Client: A tyrosine stands out on the target, at the end of a helix that also carries a glutamate. Beside it lies a loop rich in leucine, with a proline, and a second helix nearby presents histidines. The target is a VRR-NUC domain-containing protein from Pantoea, possibly one domain of it, and the binder is a nanobody. What should I have in front of me first?

Consultant: The two sequences, numbered straight along each chain.
Target: MEMFRADDDWLKGYVARTGKGKNVLAQRNTKTNILGEIDKAQRASKKEVSPHKRALDALAKDPSLLKGHQEHFEQVRIFWHFEQHHPDIYLRLVATPNGGWRGQKAGGYMKAEGQKKSYPDMSLDMPKGVYHGMRIELKYGSNGLDEGQVRYLRQLREDGYHSVHCVGMTEAIEAIMAYWYLQPGQLLPPRERDLKWAA
Starting nanobody: QVQLQESGGGLVEAGGSLRLSCLGSGLAYILLKYGWFRQAPGKEREFVASINLVYNSTNYADSVKGRFTISRDNAKNTVYLQMSSLKPEDTAVYYCAGRRLSGPWVWGQGTQVTVSS

A model of the two together, with the target as the first chain:
């Protein structure tokens, strides 16, 4: 049984590997049922090492990779969790491209293509309860929201999304799971962390 | 405003079957881990079965493995305990419990199961 207490012991237990797998989600977006094709591609790719597992294996082999990258690895752990335990959520949970691409002009290219500073880190594209979807700003430690992030989170709530600020993977997974189990017409109560900006 | 309500208890002959239901109301949809527990007269409350929605996993006490099945119907926000091959030793008040990933357990009021020999 593996829980969200994947702290130092979990990190130490992985054999590190990095940067090898391809994201099969980008392959086939023609006239077919996209969700069905994504699910089929995900099942086929399970014979290959997950990019999330590979990143965590690399961290286990070289713990110094964590320094300055705690938020990155928390997001990797979130995606690895859902890939393992909730494929239906995993297929709909999408990371916002926020300059993680390592080209020499990656920031300029992404802004020209419409990337927005301060947009939330993850989107969950499934309507639940009264909401059109979920938007998640992920932080680590004591890092707070900046003004742009607050404005986006508020605007998304006005537009009918359930937007949240989560610190660490446990909060994010709990928030995502509570959202996922909403029945039609139900609302989520304000999270204590969100009271300062959402109320 | 999280409440759990059990139903489906009753009197049944040994070898018979019952299905217990645990209906969540109010904000019960935030609960991510559910369990069934039971308490016979004069004994301590004991674990029967659990379902962890985060890991999509189940667990059972040795005394009920192969006879009892825990499940959840997401559309009805209901957790079930399907009990088969019942024995007089299964006689108890059965409680449903649920919790978030962190925080206290929320308990139902219990439903009586009596297995006659």
């Amino acid at each position: 049984m593996e829980m969200f207490r994947a702290d130092d012991d979990w990190l130490k237990g992985y054999v590190a590997r990095t940067g090898k797998g391809k994201n099969v989600l980008a392959q086939r977006n023609t006239k077919t049922n996209i969700l069905g094709e994504i699910d089929k591609a995900q099942r086929a790719s399970k014979k290959e090492v997950s990019p999330h597992k590979r990143a965590l294996d690399a961290l286990a082999k070289d713990p110094s990779l964590l320094k300055g990258h705690q938020e990155h690895f928390e997001q990797v752990r979130i995606f690895w969790h859902f890939e393992q335990h909730h494929p239906d959520i995993y297929l709909r949970l999408v990371a916002t491209p926020n300059g993680g691409w390592r080209g020499q002009k990656a920031g300029g290219y992404m802004k020209a293509e419409g990337q927005k500073k301060s947009y939330p880190d993850m989107s969950l594209d499934m309507p639940k309860g009264v909401y059109h979807g979920m938007r998640i700003e992920l932080k680590y430690g004591s890092n707070g929201l900046d003004e742009g992030q607050v404005r986006y989170l508020r605007q998304l709530r006005e537009d009918g999304y359930h937007s949240v600020h989560c610190v660490g993977m446990t909060e994010a997974i709990e928030a995502i799971m509570a959202y996922w189990y909403l029945q039609p017409g139900q609302l989520l109560p304000p999270r204590e962390r969100d009271l300062k900006w959402a109320a | 405003q999280v409440q759990l309500q059990e139903s489906g208890g009753g009197l049944v002959e040994a070898g018979g079957s019952l299905r217990l239901s645990c209906l969540g109301s109010g904000l019960a949809y935030i609960l991510l881990k559910y369990g069934w527990f039971r308490q016979a007269p004069g004994k301590e409350r004991e674990f029967v079965a659990s379902i962890n929605l985060v890991y999509n996993s189940t667990n059972y006490a040795d005394s009920v493995k192969g006879r009892f099945t825990i499940s959840r119907d997401n559309a009805k926000n209901t957790v079930y305990l399907q009990m088969s091959s019942l024995k007089p030793e299964d006689t108890a008040v059965y409680y449903c419990a649920g919790r978030r990933l962190s925080g206290p357990w929320v308990w139902g009021q219990g439903t009586q199961v009596t297995v006659s020999s």
Structures and binding outcomes alike are computed from modelled interfaces, and none of them is measured. The starting nanobody has no reliably modelled position on the target, so its contacts can't be described. It is the first working design.

Client: The first mutant combines Tyr29Met and Leu32Lys in CDR1, Val54Phe in CDR2 and Arg100Gln in CDR3. Does it make the binder stick better to the target?

Consultant: No, it is predicted to bind worse, so the starting nanobody remains the working design. The mutant has no dependable pose either. One possible reason is that lysine puts a charge where leucine was nonpolar, but four mutations together can't be separated.

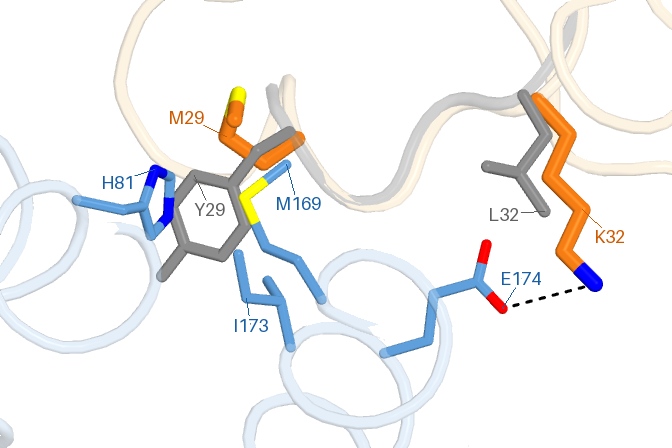
Close-up of Tyr29Met and Leu32Lys, with the old side chains in gray, the new ones in orange and the target's His81, Met169, Ile173 and Glu174 in blue. The close-ups each come from a single predicted structure, whose polar contacts are dashed; some don't hold up in repeat predictions, and the text doesn't count them.

Client: Next come Tyr29Ser, Val54Leu, Tyr55Leu and Arg100Thr, again starting from a binder without trusted contacts. Does this set reduce the binder's affinity for the target?

Consultant: Yes, the model expects weaker binding, and the working design is unchanged. There is still no reliable pose. The set removes two aromatic rings and a positive charge, any of which might matter, and nothing here tells them apart.

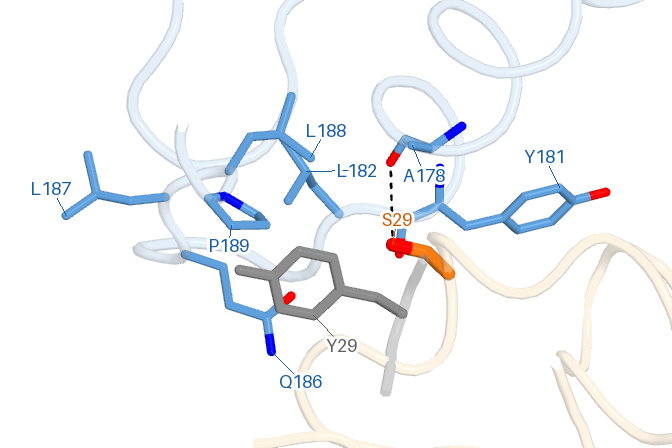
Close-up of Tyr29Ser with the target's Ala178, Tyr181, Leu182, Gln186, Leu187, Leu188 and Pro189.

Client: Now a single mutation in CDR1, Leu32Ile, whose old contacts are equally unknown. Is the mutant a stronger binder than the working design, or a weaker one?

Consultant: A weaker one, by prediction, so leucine stays. Isoleucine is just as nonpolar but branches closer to the backbone, so shape may be what counts. Without a trusted pose before or after, that is only a guess.

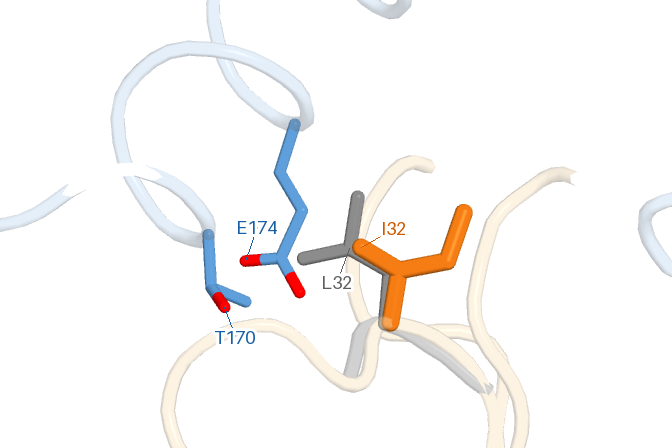
Close-up of Leu32Ile with the target's Thr170 and Glu174.

Client: In CDR2, Tyr55Phe and Asn56Thr go in together, with no old contacts to rely on. Do they improve binding?

Consultant: No, predicted binding stays roughly where it was, and the mutant is not carried forward. Phenylalanine keeps tyrosine's ring and drops its hydroxyl, while threonine stays polar. Such modest changes could plausibly have little effect, but the pose remains uncertain.

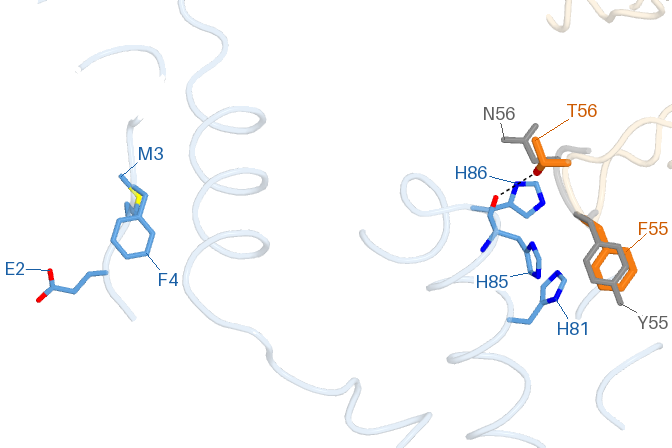
Close-up of Tyr55Phe and Asn56Thr with the target's Glu2, Met3, Phe4, His81, His85 and His86.

Client: Then Leu27Ile and Leu32Asp in CDR1, Tyr55Thr in CDR2 and Leu101Glu in CDR3. Would they lower the affinity?

Consultant: Yes, binding is predicted to be worse, and the starting nanobody is kept. Two leucines become negatively charged residues, which may suit a greasy surface poorly. No pose is reliable enough to show which mutation matters.

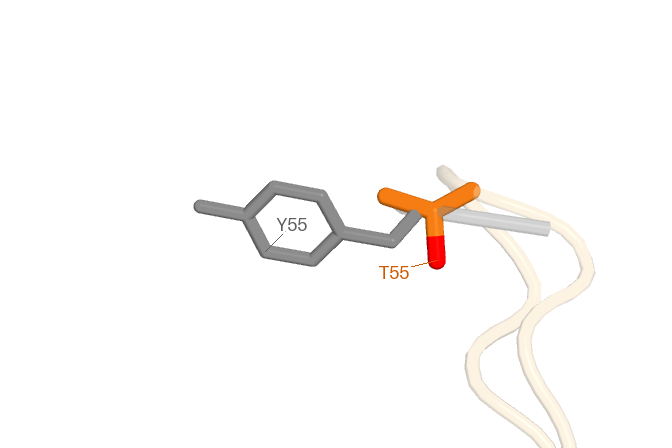
Close-up of Tyr55Thr, with no target residue near enough to be drawn.

Client: Tyr29Met returns, this time paired only with Tyr55Phe. Both tyrosines still lack trusted contacts. Stronger than the working design, or weaker?

Consultant: Far stronger, the model predicts, and this mutant becomes the working design. It also has a confident pose. Met29 now lies against the target's Ala178, Tyr181, Leu182, Gln186 and Leu188. Phe55 rests on His81 and His85, and its backbone hydrogen-bonds to His85. A flexible, nonpolar methionine probably suits the leucine-rich loop, though the pair shares the credit.

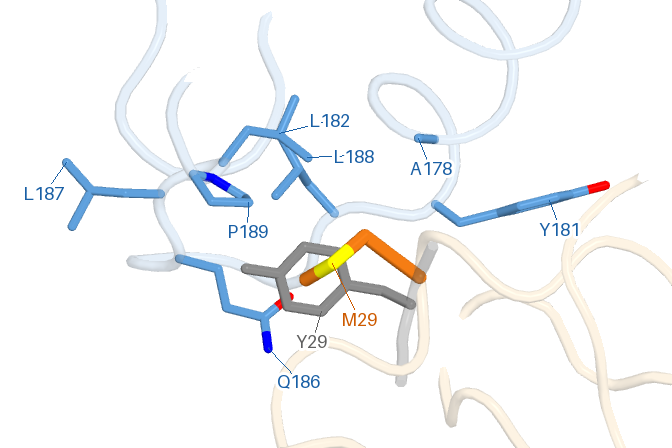
Close-up of Tyr29Met with the target's Ala178, Tyr181, Leu182, Gln186, Leu187, Leu188 and Pro189.

Client: From there, CDR2 gets Leu53Phe and Phe55Arg. Leu53 touches Tyr181 and makes a backbone hydrogen bond to His86, and Phe55 sits on the two histidines. Does the mutant bind better?

Consultant: No, it is predicted to bind far worse, so the working design stands. The confident pose disappears, leaving no new contacts to read. Arginine gives up the aromatic ring that faced the histidines, which may be part of the loss, but Leu53Phe could contribute too.

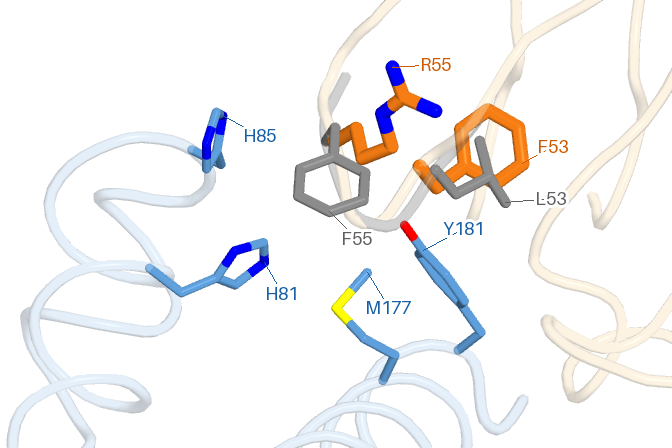
Close-up of Phe55Arg and Leu53Phe with the target's His81, His85, Met177 and Tyr181.

Client: Gly26, at the start of CDR1, only grazes the target's Gln186. Does Gly26Tyr reduce affinity?

Consultant: Yes, and the predicted drop is large. Glycine is kept, and the mutant has no reliable pose. Since this mutation is alone, the loss belongs to it. Tyrosine's bulk probably doesn't fit where glycine has no side chain at all.

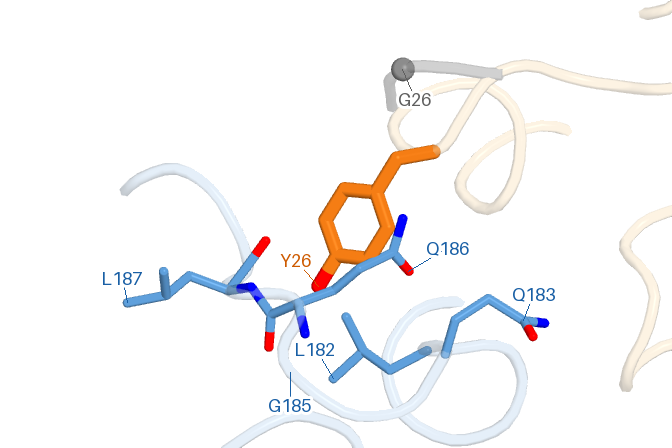
Close-up of Gly26Tyr with the target's Leu182, Gln183, Gly185, Gln186 and Leu187.

Client: Arg100, in CDR3, forms a salt bridge with the target's Glu174. Is Arg100Leu the stronger binder or the weaker one?

Consultant: Much the weaker, by prediction, and arginine remains in the working design. The trusted pose is lost. Leucine has no charge to pair with the glutamate, which is the likeliest reason for the fall.

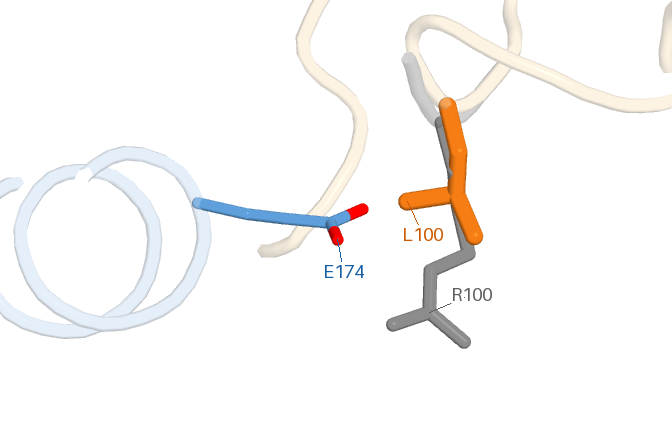
Close-up of Arg100Leu with the target's Glu174.

Client: What about Ile30Tyr with Arg100His? Ile30, in CDR1, makes slight contact with Ala178, and Arg100 still pairs with Glu174. Does binding improve?

Consultant: No, it is predicted to become far worse, and the working design doesn't change. Again no confident pose survives. Histidine carries a positive charge less reliably than arginine, so the pairing with Glu174 may suffer, but the tyrosine's share is unknown.

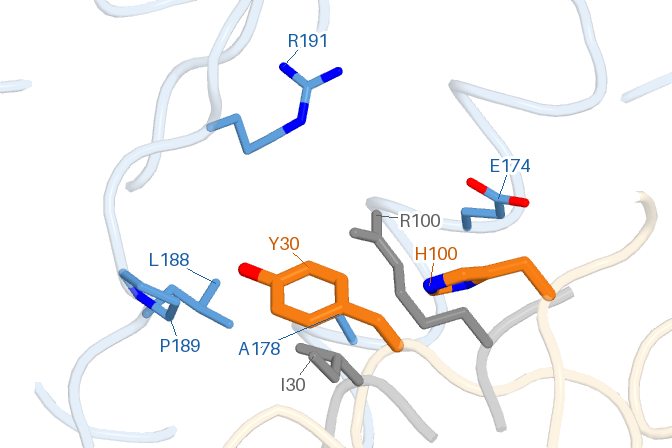
Close-up of Ile30Tyr and Arg100His with the target's Glu174, Ala178, Leu188, Pro189 and Arg191.

Client: Suppose Met29 goes back to tyrosine and Phe55 becomes glycine: Met29Tyr, Phe55Gly. Met29 covers Ala178, Tyr181, Leu182, Gln186 and Leu188, and Phe55 covers the histidines. Is affinity reduced?

Consultant: Yes, heavily, according to the prediction, so both residues stay as they were. The mutant loses its dependable pose. Glycine offers no side chain to lie on the histidines, a probable cost, though the two mutations can't be judged apart.

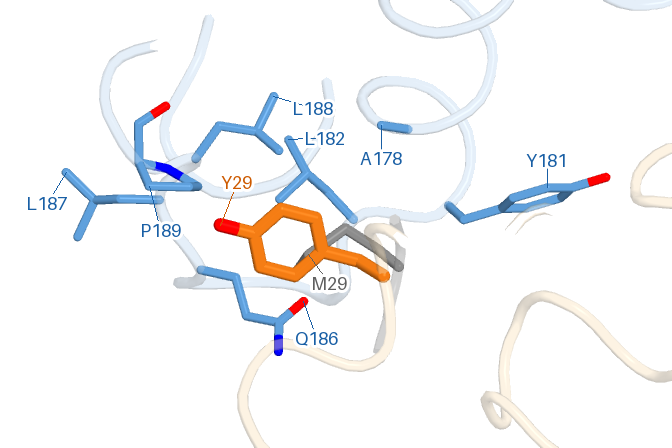
Close-up of Met29Tyr with the target's Ala178, Tyr181, Leu182, Gln186, Leu187, Leu188 and Pro189.

Client: Ile30 comes up alone now, as Ile30Phe. It has only that light touch on Ala178. Stronger or weaker?

Consultant: Stronger, the model predicts, and this is the new working design. Phe30 reaches Ala178, Leu188 and Pro189, and its larger nonpolar ring probably accounts for the added contact. The pose shifts as well. Gly26's backbone gains a hydrogen bond to Gln186 and Asn77 gains contact with Gln183, while Met29 leaves Gln186 and Arg100 loses its salt bridge.

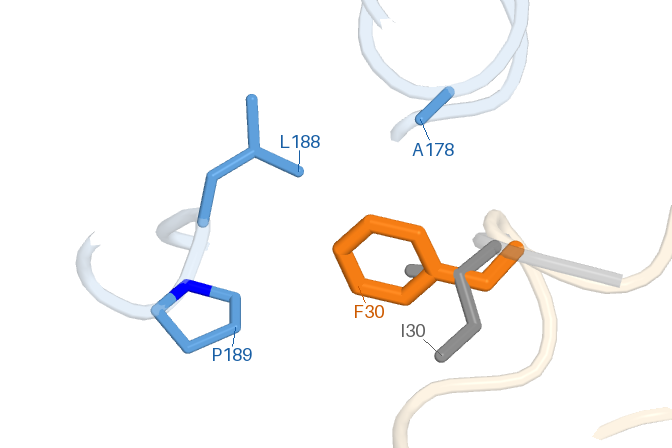
Close-up of Ile30Phe with the target's Ala178, Leu188 and Pro189.

Client: The next mutant has Asn56Ser in CDR2 and Leu101Phe in CDR3. Asn56 lightly touches His85 and His86, and Leu101 lies against Glu174. Does it stick better?

Consultant: No, it is predicted to bind far worse, and the working design is retained. There is no reliable pose to inspect. Phenylalanine may be too bulky at 101, but serine's smaller reach could matter as well.

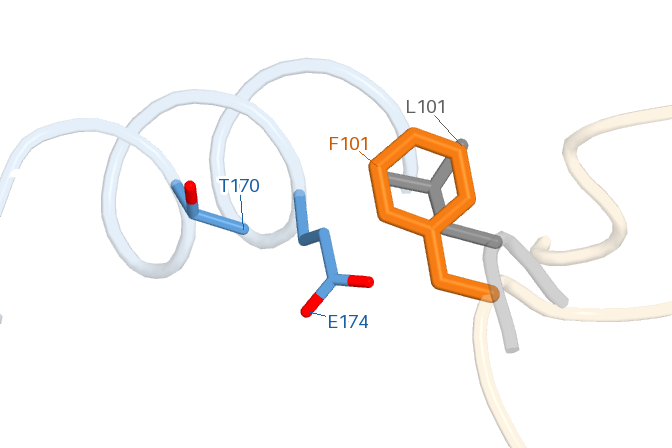
Close-up of Leu101Phe with the target's Thr170 and Glu174.

Client: In CDR1, Leu27Tyr joins Lys33Glu. Leu27 rests on Pro189, and Lys33 has no steady contact. Does the pair cost affinity?

Consultant: No, predicted affinity is about the same, so the pair is not carried forward. Tyr27 still rests on Pro189, as a broad aromatic ring plausibly can, and Glu33 touches nothing steadily. The salt bridge between Arg100 and Glu174 reappears, yet without a clear predicted gain.

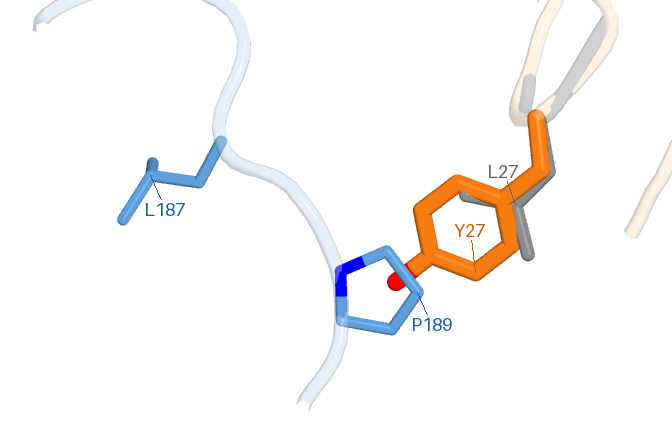
Close-up of Leu27Tyr with the target's Leu187 and Pro189.

Client: A broader set follows: Met29Phe and Tyr34Trp in CDR1, Asn56Asp in CDR2 and Leu101Ile in CDR3. Met29 covers Ala178, Tyr181, Leu182 and Leu188. Tyr34 has no steady contact, Asn56 grazes His85 and His86, and Leu101 meets Glu174. Which way does it go?

Consultant: Far weaker, by prediction, so the working design holds. Phe29 gains Gln186 and Pro189 but loses Tyr181. Ile101 touches Thr170 and Glu174, Asp56 still grazes the histidines, and Trp34 makes no steady contact. The pose shifts, Phe30 leaves Leu188, and the Arg100 salt bridge returns. These contacts don't explain so large a drop.

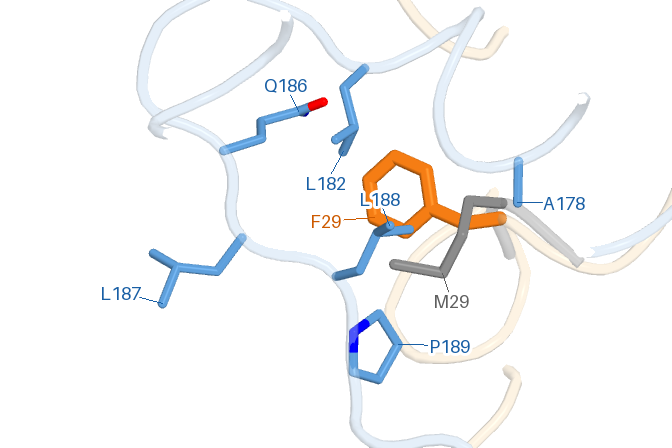
Close-up of Met29Phe with the target's Ala178, Leu182, Gln186, Leu187, Leu188 and Pro189.

Client: Now Leu27Tyr and Lys33Glu come back with Phe30Ile and Thr58Val. Leu27 rests on Pro189, Phe30 on Ala178, Leu188 and Pro189, and neither Lys33 nor Thr58 has steady contact. Does this improve binding?

Consultant: Yes, it is predicted to bind better, and it becomes the working design. Tyr27 covers Leu188 and Pro189, while Ile30 keeps only Pro189. Glu33 and Val58 touch nothing steadily. In the shifted pose Met29 regains Gln186 and Arg100 regains Glu174, while Gly26 loses its hydrogen bond and Asn77 its contact. Perhaps Tyr27's ring takes over surface that Phe30 gave up, but the gain belongs to the set.

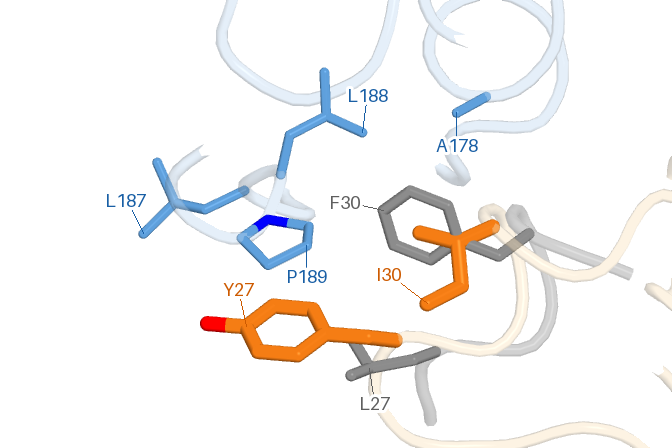
Close-up of Phe30Ile and Leu27Tyr with the target's Ala178, Leu187, Leu188 and Pro189.

Client: And Met29Val with Arg99Met? Met29 spans Ala178, Tyr181, Leu182, Gln186 and Leu188, whereas Arg99, in CDR3, has no steady contact. Is affinity reduced?

Consultant: Yes, the predicted loss is large, and the working design stays as it is. The confident pose is gone. Valine is nonpolar too, but shorter, so it probably can't cover the same surface. Arg99Met can't be ruled out as a contributor.

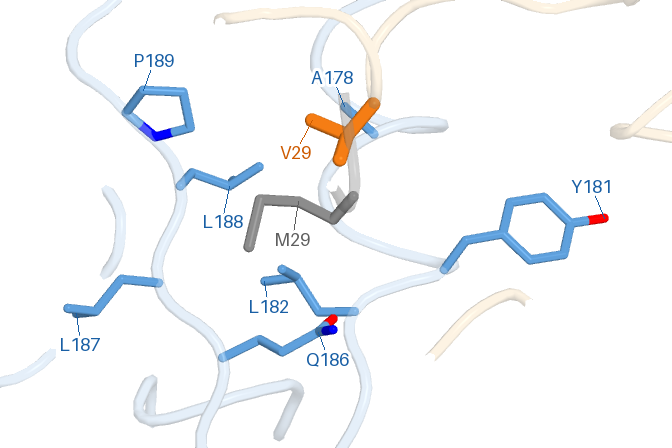
Close-up of Met29Val with the target's Ala178, Tyr181, Leu182, Gln186, Leu187, Leu188 and Pro189.

Client: Which design is the overall best, then?

Consultant: The mutant that brought in Tyr27, Ile30, Glu33 and Val58 together. It is predicted to be far better than the starting nanobody, with moderate confidence in its interface.
Best design: QVQLQESGGGLVEAGGSLRLSCLGSGYAMILLEYGWFRQAPGKEREFVASINLVFNSVNYADSVKGRFTISRDNAKNTVYLQMSSLKPEDTAVYYCAGRRLSGPWVWGQGTQVTVSS

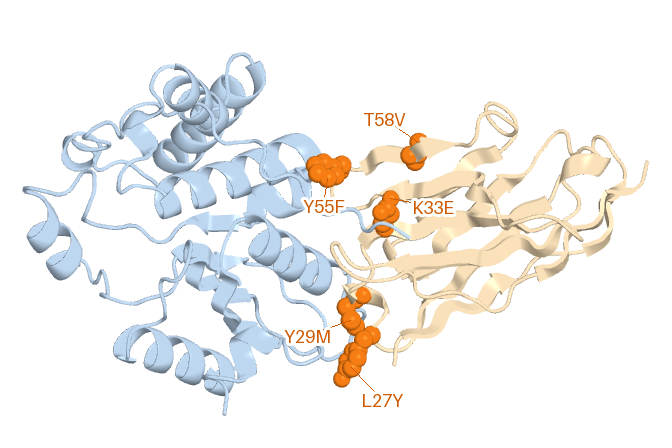
The whole complex, with the target in pale blue, the binder in pale orange and the side chains that differ from the start as orange spheres.

Client: What does this target want from a binder?

Consultant: The predictions favor a nonpolar CDR1 against the helix end and the leucine-rich loop. Methionine at 29 has the best support, although every test there came with other mutations. Position 30 accepts isoleucine or phenylalanine, depending on its neighbors, and tyrosine at 27 is at least tolerated. Leucine at 32, which touches Glu174, Met177 and Tyr181, is worth keeping, since even isoleucine alone is predicted to be weaker. Glycine at 26 should stay small.

In CDR2, the predictions favor an aromatic residue at 55, over His81 and His85, and phenylalanine is the one in the best design. Leu53 and Val54 add backbone hydrogen bonds to the histidine helix and its edge, and Asn56 uses its side chain to bond to His85's backbone. Replacements at these three positions were only tried in company, so their individual worth is less certain.

In CDR3, keep arginine at 100 to face Glu174. Leucine there alone is predicted to be very costly, even though one improved mutant lacked the salt bridge in its model. Leucine at 101 also looks worth keeping, with the doubt that comes from grouped mutations. Above all, avoid bulk at 26, an uncharged side chain at 100, and trading away the nonpolar cover at 29 and 55.